Researcher: What surface does the nanobody cover on our target, the endoribonuclease YbeY from unclassified Candidatus Dependentiae?

The target sequence is: MIFIKNSQKKIKIDINKIEQKLQKLLNFLKMKDFDVSLWFTTDTTIRKFNKKYRKKDKATDILSFPYHVHLKPGQKIEIKTEEDNNLGDIIISLKFVKKHSELDGVDFNLYINILLVHGIAHLLGYDHETDSDFKVMQKFEKSLLSEICGKN

The starting nanobody is: QVQLVESGGGLVQAGGSLRLSCAASGFTGGIIRMAWYRQAPGKEREWVAAIYPLADVTRYADSVKGRFTISRDNAKNTVYLQMNSLKPEDTAVYYCNVAARSGRDIREDYWGQGTQVTVSA

Predicted structure:
């Protein structure tokens, strides 16, 4: 199930379209019954989380918090309790995304899609600590992006 | 340690061409975006072109659209800016910028030192 919280008012975003994209990603992964939490927030809020959990006192575009902290890329999730259906939390600052999309000349919705696929990959245990991990994650992210990048 | 090494700047006559290169190394995380910016004397730095490697999407400022082409070499983490039909207005210091992941998911932006492009009338 997709849970979306939007605690900012300045940047318009279509919550229903975002929910549909995330559910489409889970369906593609054959994980349609898993839960994902997504929080759209501000630079101030995401900066607090970045400072507390990453020791970086600055805003960023995204932070992700996997429920399955030992999961490796491609590993099947074992469901022992109903809580194991939880993939974790994704936090996105819409102000950061809007500001950088305008500065960079990139489409806002494309940037959001890139962040959604990036967040899902991290919740599934993908990382980029080595060159081989990066290539595996990039290939995975490209496959996800192609599922939601189109007329949306 | 992240390093951005720019090259290919110089002096060229109006209507000429230059190719800028930016070799990027030392990244431990995925590259989100590679871009070129420029700054003319007495003006603010402005965006010129960008490439999003994951989506394979390129974007251009209106002032350079149709004249400049951004590209990359996936194997080398090198971004290029092919500049054709150069105008005196294109005279600036050109900067490479790379947005990449550091640690788990934190975005960091890195800047090169710049390379001078001078277009004479």
């Amino acid at each position: 199930m997709i849970f979306i919280k939007n605690s900012q008012k300045k940047i318009k975003i279509d919550i229903n379209k975002i929910e549909q994209k995330l559910q489409k990603l889970l369906n593609f992964l054959k994980m349609k019954d898993f839960d994902v939490s997504l929080w759209f927030t501000t630079d101030t809020t995401i900066r607090k989380f970045n400072k507390k959990y990453r020791k970086k006192d600055k805003a960023t575009d995204i932070l992700s918090f996997p429920y399955h902290v030992h999961l490796k890329p491609g590993q099947k999730i074992e469901i022992k309790t109903e809580e194991d259906n939880n993939l974790g939390d994704i936090i996105i600052s819409l102000k950061f995304v809007k500001k950088h999309s305008e500065l960079d000349g990139v489409d806002f919705n494309l940037y959001i899609n890139i962040l959604l696929v990036h967040g899902i990959a991290h919740l599934l245990g993908y990382d980029h600590e080595t060159d081989s991990d990066f290539k595996v994650m990039q290939k995975f992210e490209k496959s996800l992006l192609s599922e939601i990048c189109g007329k949306n | 340690q992240v390093q951005l090494v720019e090259s290919g700047g110089g002096l060229v006559q109006a209507g000429g061409s230059l190719r800028l290169s930016c070799a990027a190394s030392g990244f431990t995380g995925g590259i989100i975006r590679m871009a070129w910016y420029r700054q003319a004397p007495g003006k603010e730095r402005e965006w010129v072109a960008a490439i999003y490697p994951l989506a394979d999407v390129t974007r251009y400022a209106d002032s350079v659209k149709g004249r400049f082409t951004i590209s990359r070499d996936n194997a080398k983490n090198t971004v290029y800016l092919q500049m054709n039909s150069l105008k005196p207005e294109d005279t600036a210091v050109y900067y490479c910028n790379v947005a990449a992941r550091s640690g788990r998911d934190i975005r960091e932006d890195y800047w090169g030192q710049g390379t001078q492009v001078t277009v004479s009338a």

Modeller: The site spans several helices, a strand and nearby loops, mixing charged side chains with histidines and hydrophobic patches. Every structure and outcome here is a computer prediction, not a measurement. Numbering runs sequentially along each chain, without an antibody scheme.

Researcher: The first round is I32N/R101L, in the binder's CDR1 and CDR3. How would you classify it?

Modeller: The starting design has no reliable pose, so neither old residue has contacts to describe. The variant is predicted to be affinity-reducing. Its placement is also uncertain, leaving the cause unexplained, and both replacements are dropped.

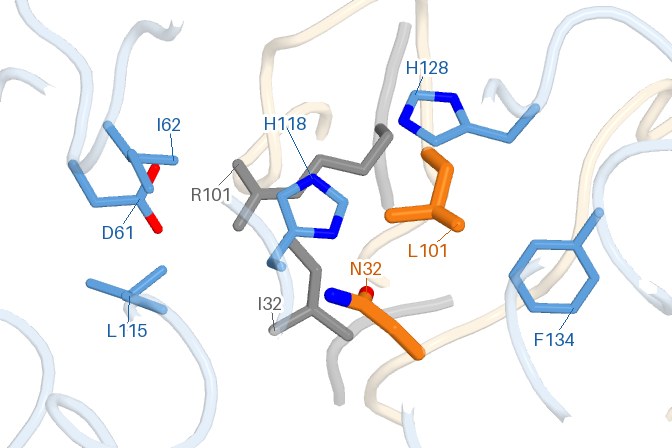
I32N/R101L near the target's Asp61, His118 and Phe134, with old side chains gray, new ones orange and target residues blue. The close-ups each come from a single predicted structure, whose polar contacts are dashed; the discussion ignores those that don't recur across predictions.

Researcher: What is your estimate for L54W/R101I, in CDR2 and CDR3, again without known contacts?

Modeller: It likely impairs predicted binding. No dependable pose emerges, so I cannot separate the added bulk from the lost charge. We keep the starting design.

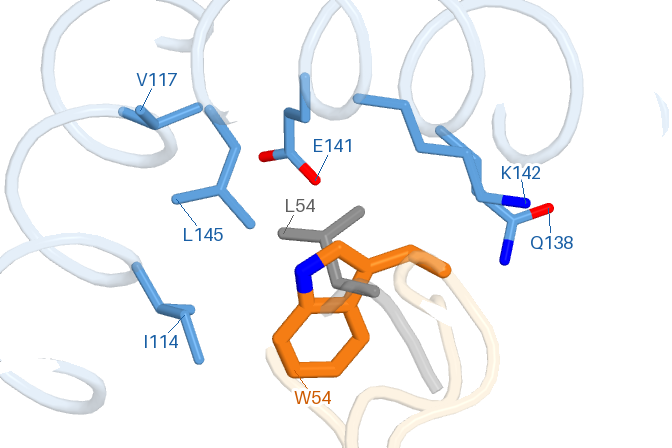
L54W beside the target's Ile114, Glu141, Lys142 and Leu145.

Researcher: Does A55S, at another unplaced CDR2 residue, make the association less stable?

Modeller: Yes, the modelled association becomes less stable. Serine adds a hydroxyl, but the pose remains too uncertain to say why that matters. Alanine stays.

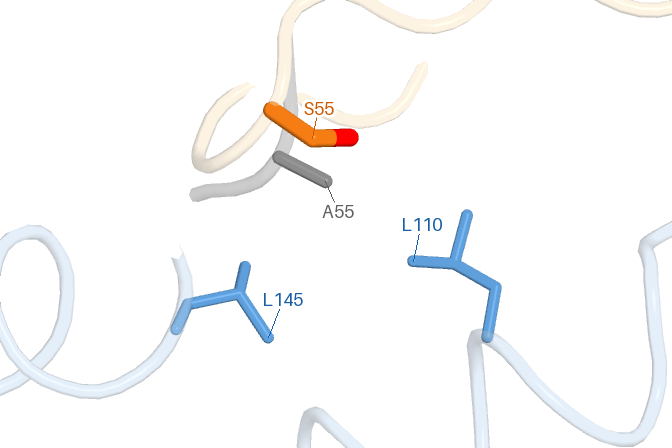
A55S near the target's Leu110 and Leu145.

Researcher: Would I106N disrupt binding? This CDR3 isoleucine has no established partners either.

Modeller: No, it enhances predicted binding, and a credible pose appears. The binder's Asn106 hydrogen-bonds to the target's Asn50 and rests against Lys56 and Thr60. An amide probably suits this polar corner better than a hydrocarbon does. This becomes the best design so far.

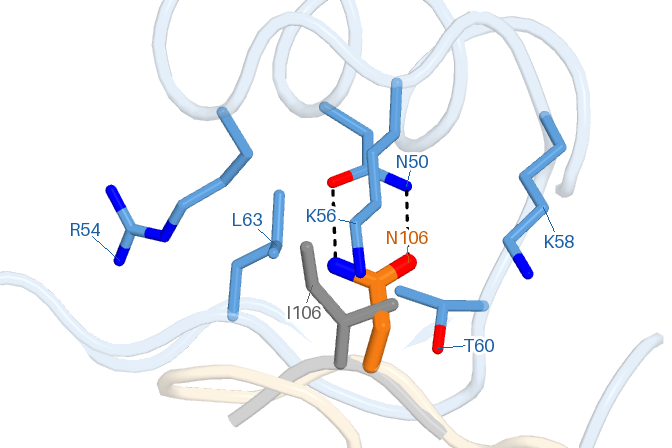
I106N among the target's Asn50, Lys56 and Thr60.

Researcher: Take R101Y/N106T. Besides those Asn106 contacts, the binder has Arg101 forming a salt bridge with the target's Asp61 and lying against His118. Does binding drop?

Modeller: Yes, predicted binding drops sharply, and the pose becomes unreliable again. Tyrosine cannot form that salt bridge, and threonine may be too short to reach Asn50. Either could be responsible, and neither is kept.

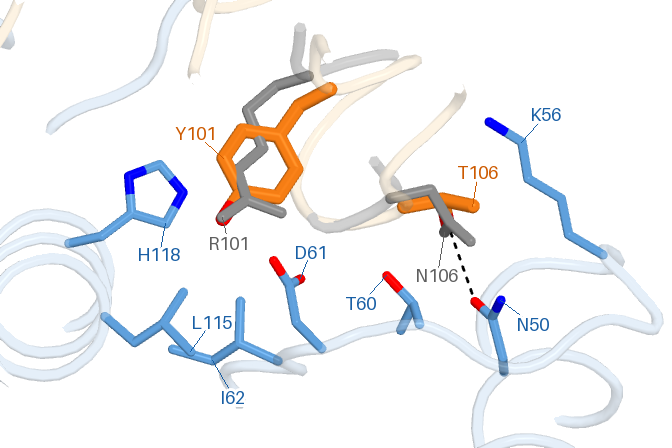
R101Y/N106T with the target's Asn50, Lys56, Asp61 and His118.

Researcher: How would you classify S102E? The binder's Ser102, in CDR3, hydrogen-bonds through its backbone to the target's Lys56.

Modeller: Neutral, by prediction. Glutamate forms a salt bridge with Lys56, while the binder's Arg104 and Asp105 gain contact with the target's His122 and Ser64, respectively. The new charge pair may only repay the cost of shedding water. Serine stays in the best design so far.

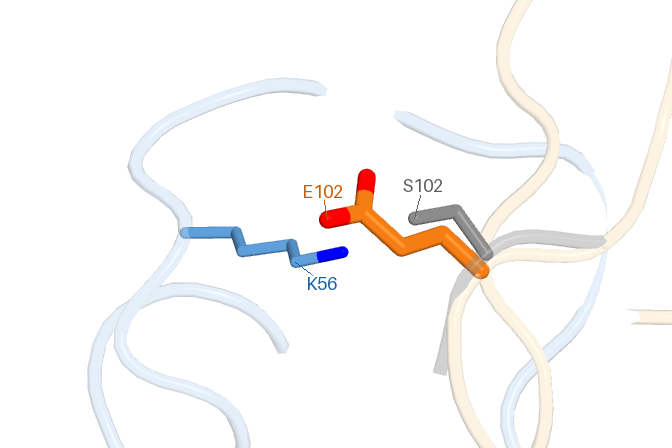
S102E beside the target's Lys56.

Researcher: In CDR1, Arg33 lies against the target's Asp104 and forms a salt bridge with it. What do you estimate for R33L?

Modeller: It likely improves predicted binding, by a large margin. Leucine still touches Asp104, without the charge pairing. Elsewhere, the binder's Leu54 meets the target's Ile114, its Arg59 hydrogen-bonds to the backbone of Gly105, and its Ser102 adds a hydrogen bond to Lys56. I infer that the smaller side chain lets the whole binder settle more closely, outweighing the lost salt bridge. R33L is carried forward.

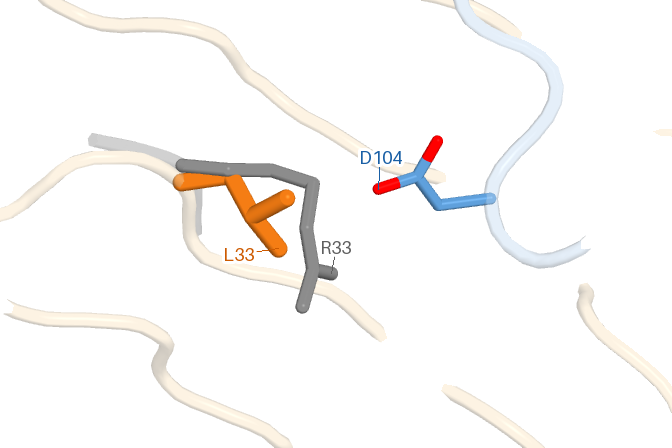
R33L against the target's Asp104.

Researcher: The binder's Val57, in CDR2, sits against the target's Leu110. Does V57E make the association less stable?

Modeller: No, computed stability is about the same. Glutamate only grazes Leu110, which suggests that the valine contact contributes little. With nothing gained, valine remains.

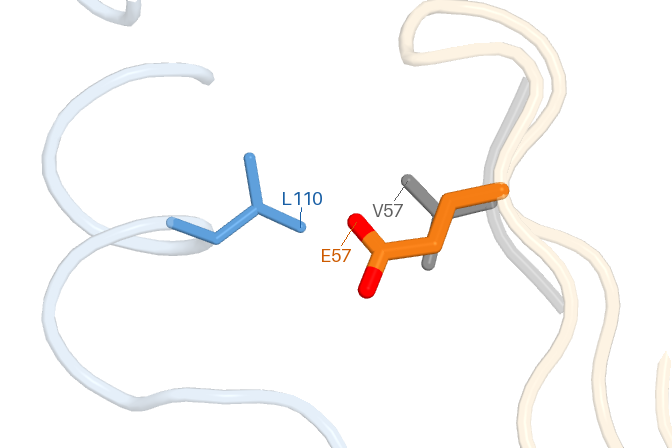
V57E near the target's Leu110.

Researcher: Would Y52I/S102E disrupt binding? In CDR2, Tyr52 hydrogen-bonds to the target's Asp104 and contacts Val106, while the binder's Ser102 bonds to Lys56 through both backbone and side chain.

Modeller: No, the pair enhances predicted binding. Ile52 keeps the Val106 contact and gives up the hydrogen bond, while Glu102 retains only the backbone bond to Lys56. A compact hydrophobic residue may fit Val106 better. S102E alone was neutral earlier, but that was before R33L, so I cannot assign the credit. Both join the best design so far.

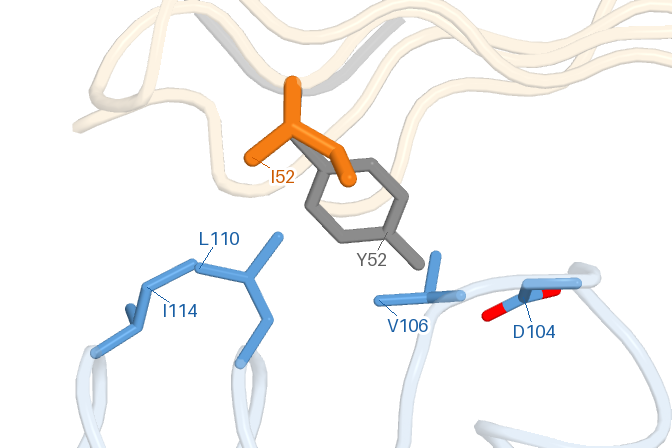
Y52I beside the target's Asp104, Val106, Leu110 and Ile114.

Researcher: In CDR3, Arg107 forms a salt bridge with the target's Asp104, lies against Phe96 and His100, and hydrogen-bonds to Tyr111 and, through its backbone, to Thr60. Does binding drop with R107P?

Modeller: Yes, predicted binding falls steeply. Proline loses all those contacts and touches only the target's Asp61, and the binder's Asn106 slips off Thr60. Proline lacks arginine's reach, charge and backbone NH, any of which could matter. Arginine stays.

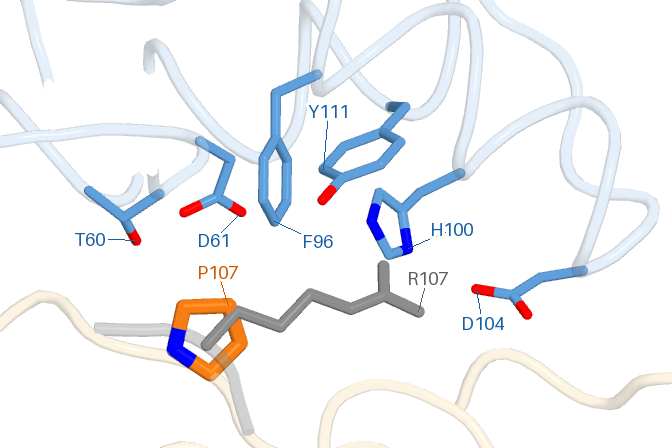
R107P among the target's Thr60, Asp61, Phe96, His100, Asp104 and Tyr111.

Researcher: How would you classify R107N, replacing the same arginine with the same contacts?

Modeller: Strongly affinity-reducing, in the prediction. Asparagine keeps the Thr60 and Tyr111 hydrogen bonds and adds one to Asp61, but loses Phe96, His100 and the Asp104 salt bridge. The binder's Asn106 again leaves Thr60. New bonds from its Gly103 and Arg104 to the target's His128, His118 and Asp127 do not compensate. Together, the two replacements suggest that arginine's length and charge matter more than hydrogen bonding alone, so it is retained.

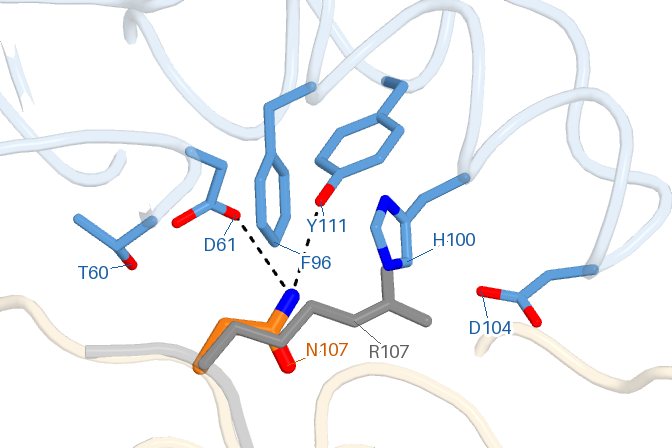
R107N among the target's Thr60, Asp61, Phe96, His100, Asp104 and Tyr111.

Researcher: What is your estimate for N106H? The binder's asparagine bonds to the target's Asn50 and touches Lys56 and Thr60.

Modeller: It likely maintains predicted binding. Histidine preserves the Asn50 bond and the Lys56 contact, trading Thr60 for Lys58. A polar group that reaches Asn50 seems to be the shared requirement. We keep asparagine.

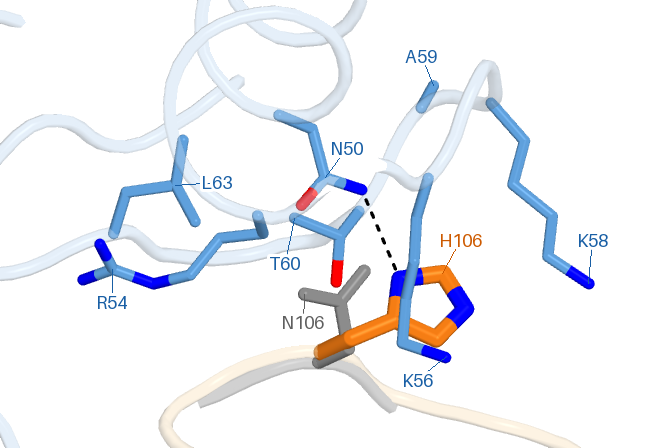
N106H near the target's Asn50, Lys56, Lys58 and Thr60.

Researcher: The binder's Ile52 rests on the target's Val106. Does I52V make the association less stable?

Modeller: No, modelled stability barely changes. Valine makes the same contact, so isoleucine's extra carbon appears dispensable. The best design so far still has isoleucine.

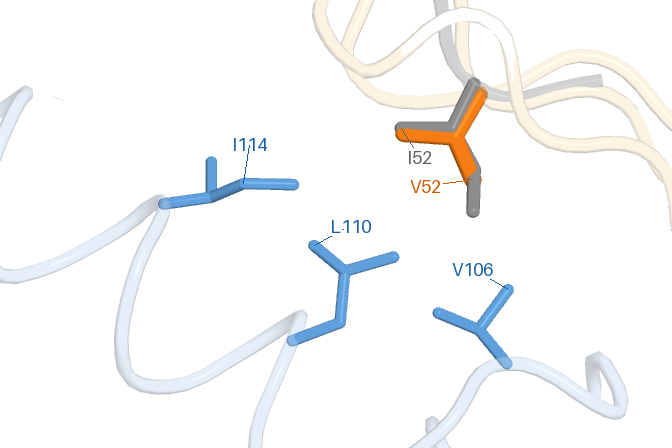
I52V beside the target's Val106, Leu110 and Ile114.

Researcher: Would G30S/P53I disrupt binding? Gly30 in CDR1 just brushes the target's His128, and Pro53 in CDR2 just brushes Lys142.

Modeller: No, predicted binding looks undisturbed. Ser30 settles against the target's Phe134, while Ile53 only skims Gln138 and Lys142. Both positions seem peripheral, although opposing effects could cancel. Neither replacement is adopted.

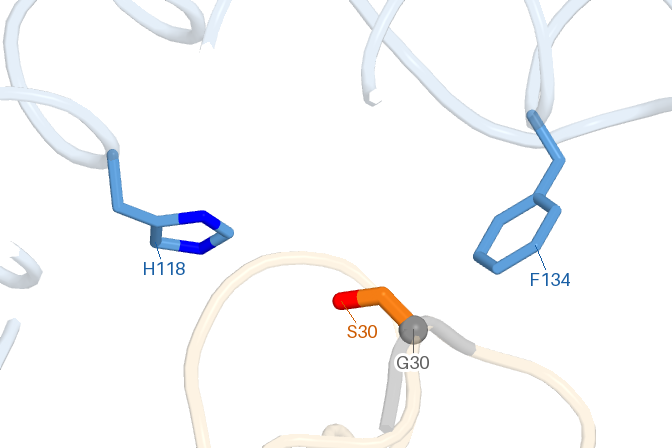
G30S near the target's His118 and Phe134.

Researcher: In CDR3, Glu108 forms a salt bridge with the target's Lys58. Does binding drop with E108D?

Modeller: No, it holds steady in the prediction. Aspartate keeps the salt bridge, presumably because the flexible lysine accommodates a shorter partner. The binder's Gly103 and Arg104 gain backbone bonds to the target's His128 and His118, and Arg104 moves away from the like-charged Arg54, without net benefit. Glutamate stays.

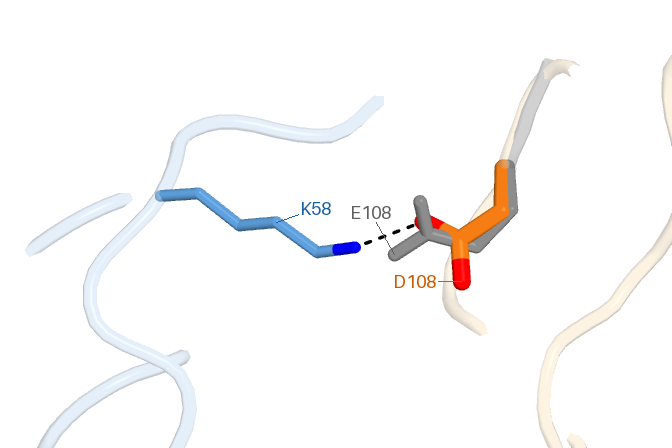
E108D beside the target's Lys58.

Researcher: Which design comes out best overall?

Modeller: The one carrying R33L/Y52I/S102E/I106N. It has a confidently modelled interface and far better predicted binding than the start.

Its sequence is: QVQLVESGGGLVQAGGSLRLSCAASGFTGGIILMAWYRQAPGKEREWVAAIIPLADVTRYADSVKGRFTISRDNAKNTVYLQMNSLKPEDTAVYYCNVAAREGRDNREDYWGQGTQVTVSA

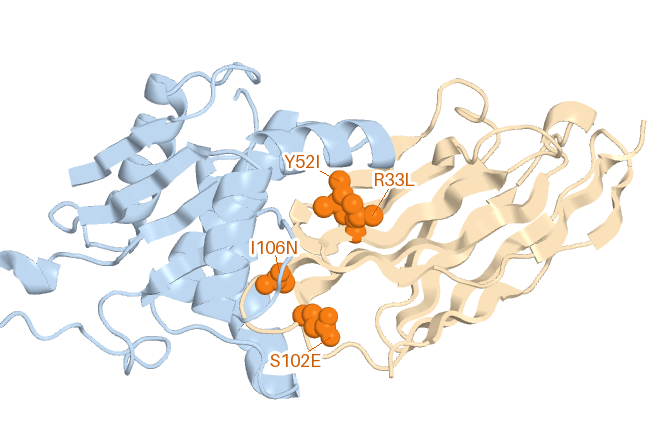
The whole final complex, with the target pale blue, the binder pale orange and side chains that differ from the start as orange spheres.

Researcher: So what does this target want from a binder?

Modeller: The predictions favor a polar, charged CDR3 beside a hydrophobic CDR2. In CDR3, the clearest preference is for arginine at 107, reaching the target's Phe96, His100, Asp104 and Tyr111. Position 106 favors asparagine or histidine bonding to Asn50, and 108 accepts either acid opposite Lys58. The binder's Arg101 pairs with Asp61, and its Asp105 with Arg54 and Ser64, though neither is tested alone.

Outside CDR3, the predictions favor leucine at 33 and accept isoleucine or valine at 52, against the target's Val106. The binder's Leu54 and Ala55 cover the hydrophobic patch of Ile114, Leu145 and Leu110, while its framework residues Tyr37 and Trp47 hold the target's Asp104. Positions 30, 53 and 57 look tolerant.

They argue against shortening the binder's Arg107, returning to arginine at 33 or isoleucine at 106, and putting serine at 55. Replacing Arg101 also looks risky, since every pair that includes it fares worse. Finally, they give no reason to chase salt bridges for their own sake: adding one at 102 makes no computed difference, while the replacement that removes one at 33 brings a large predicted gain.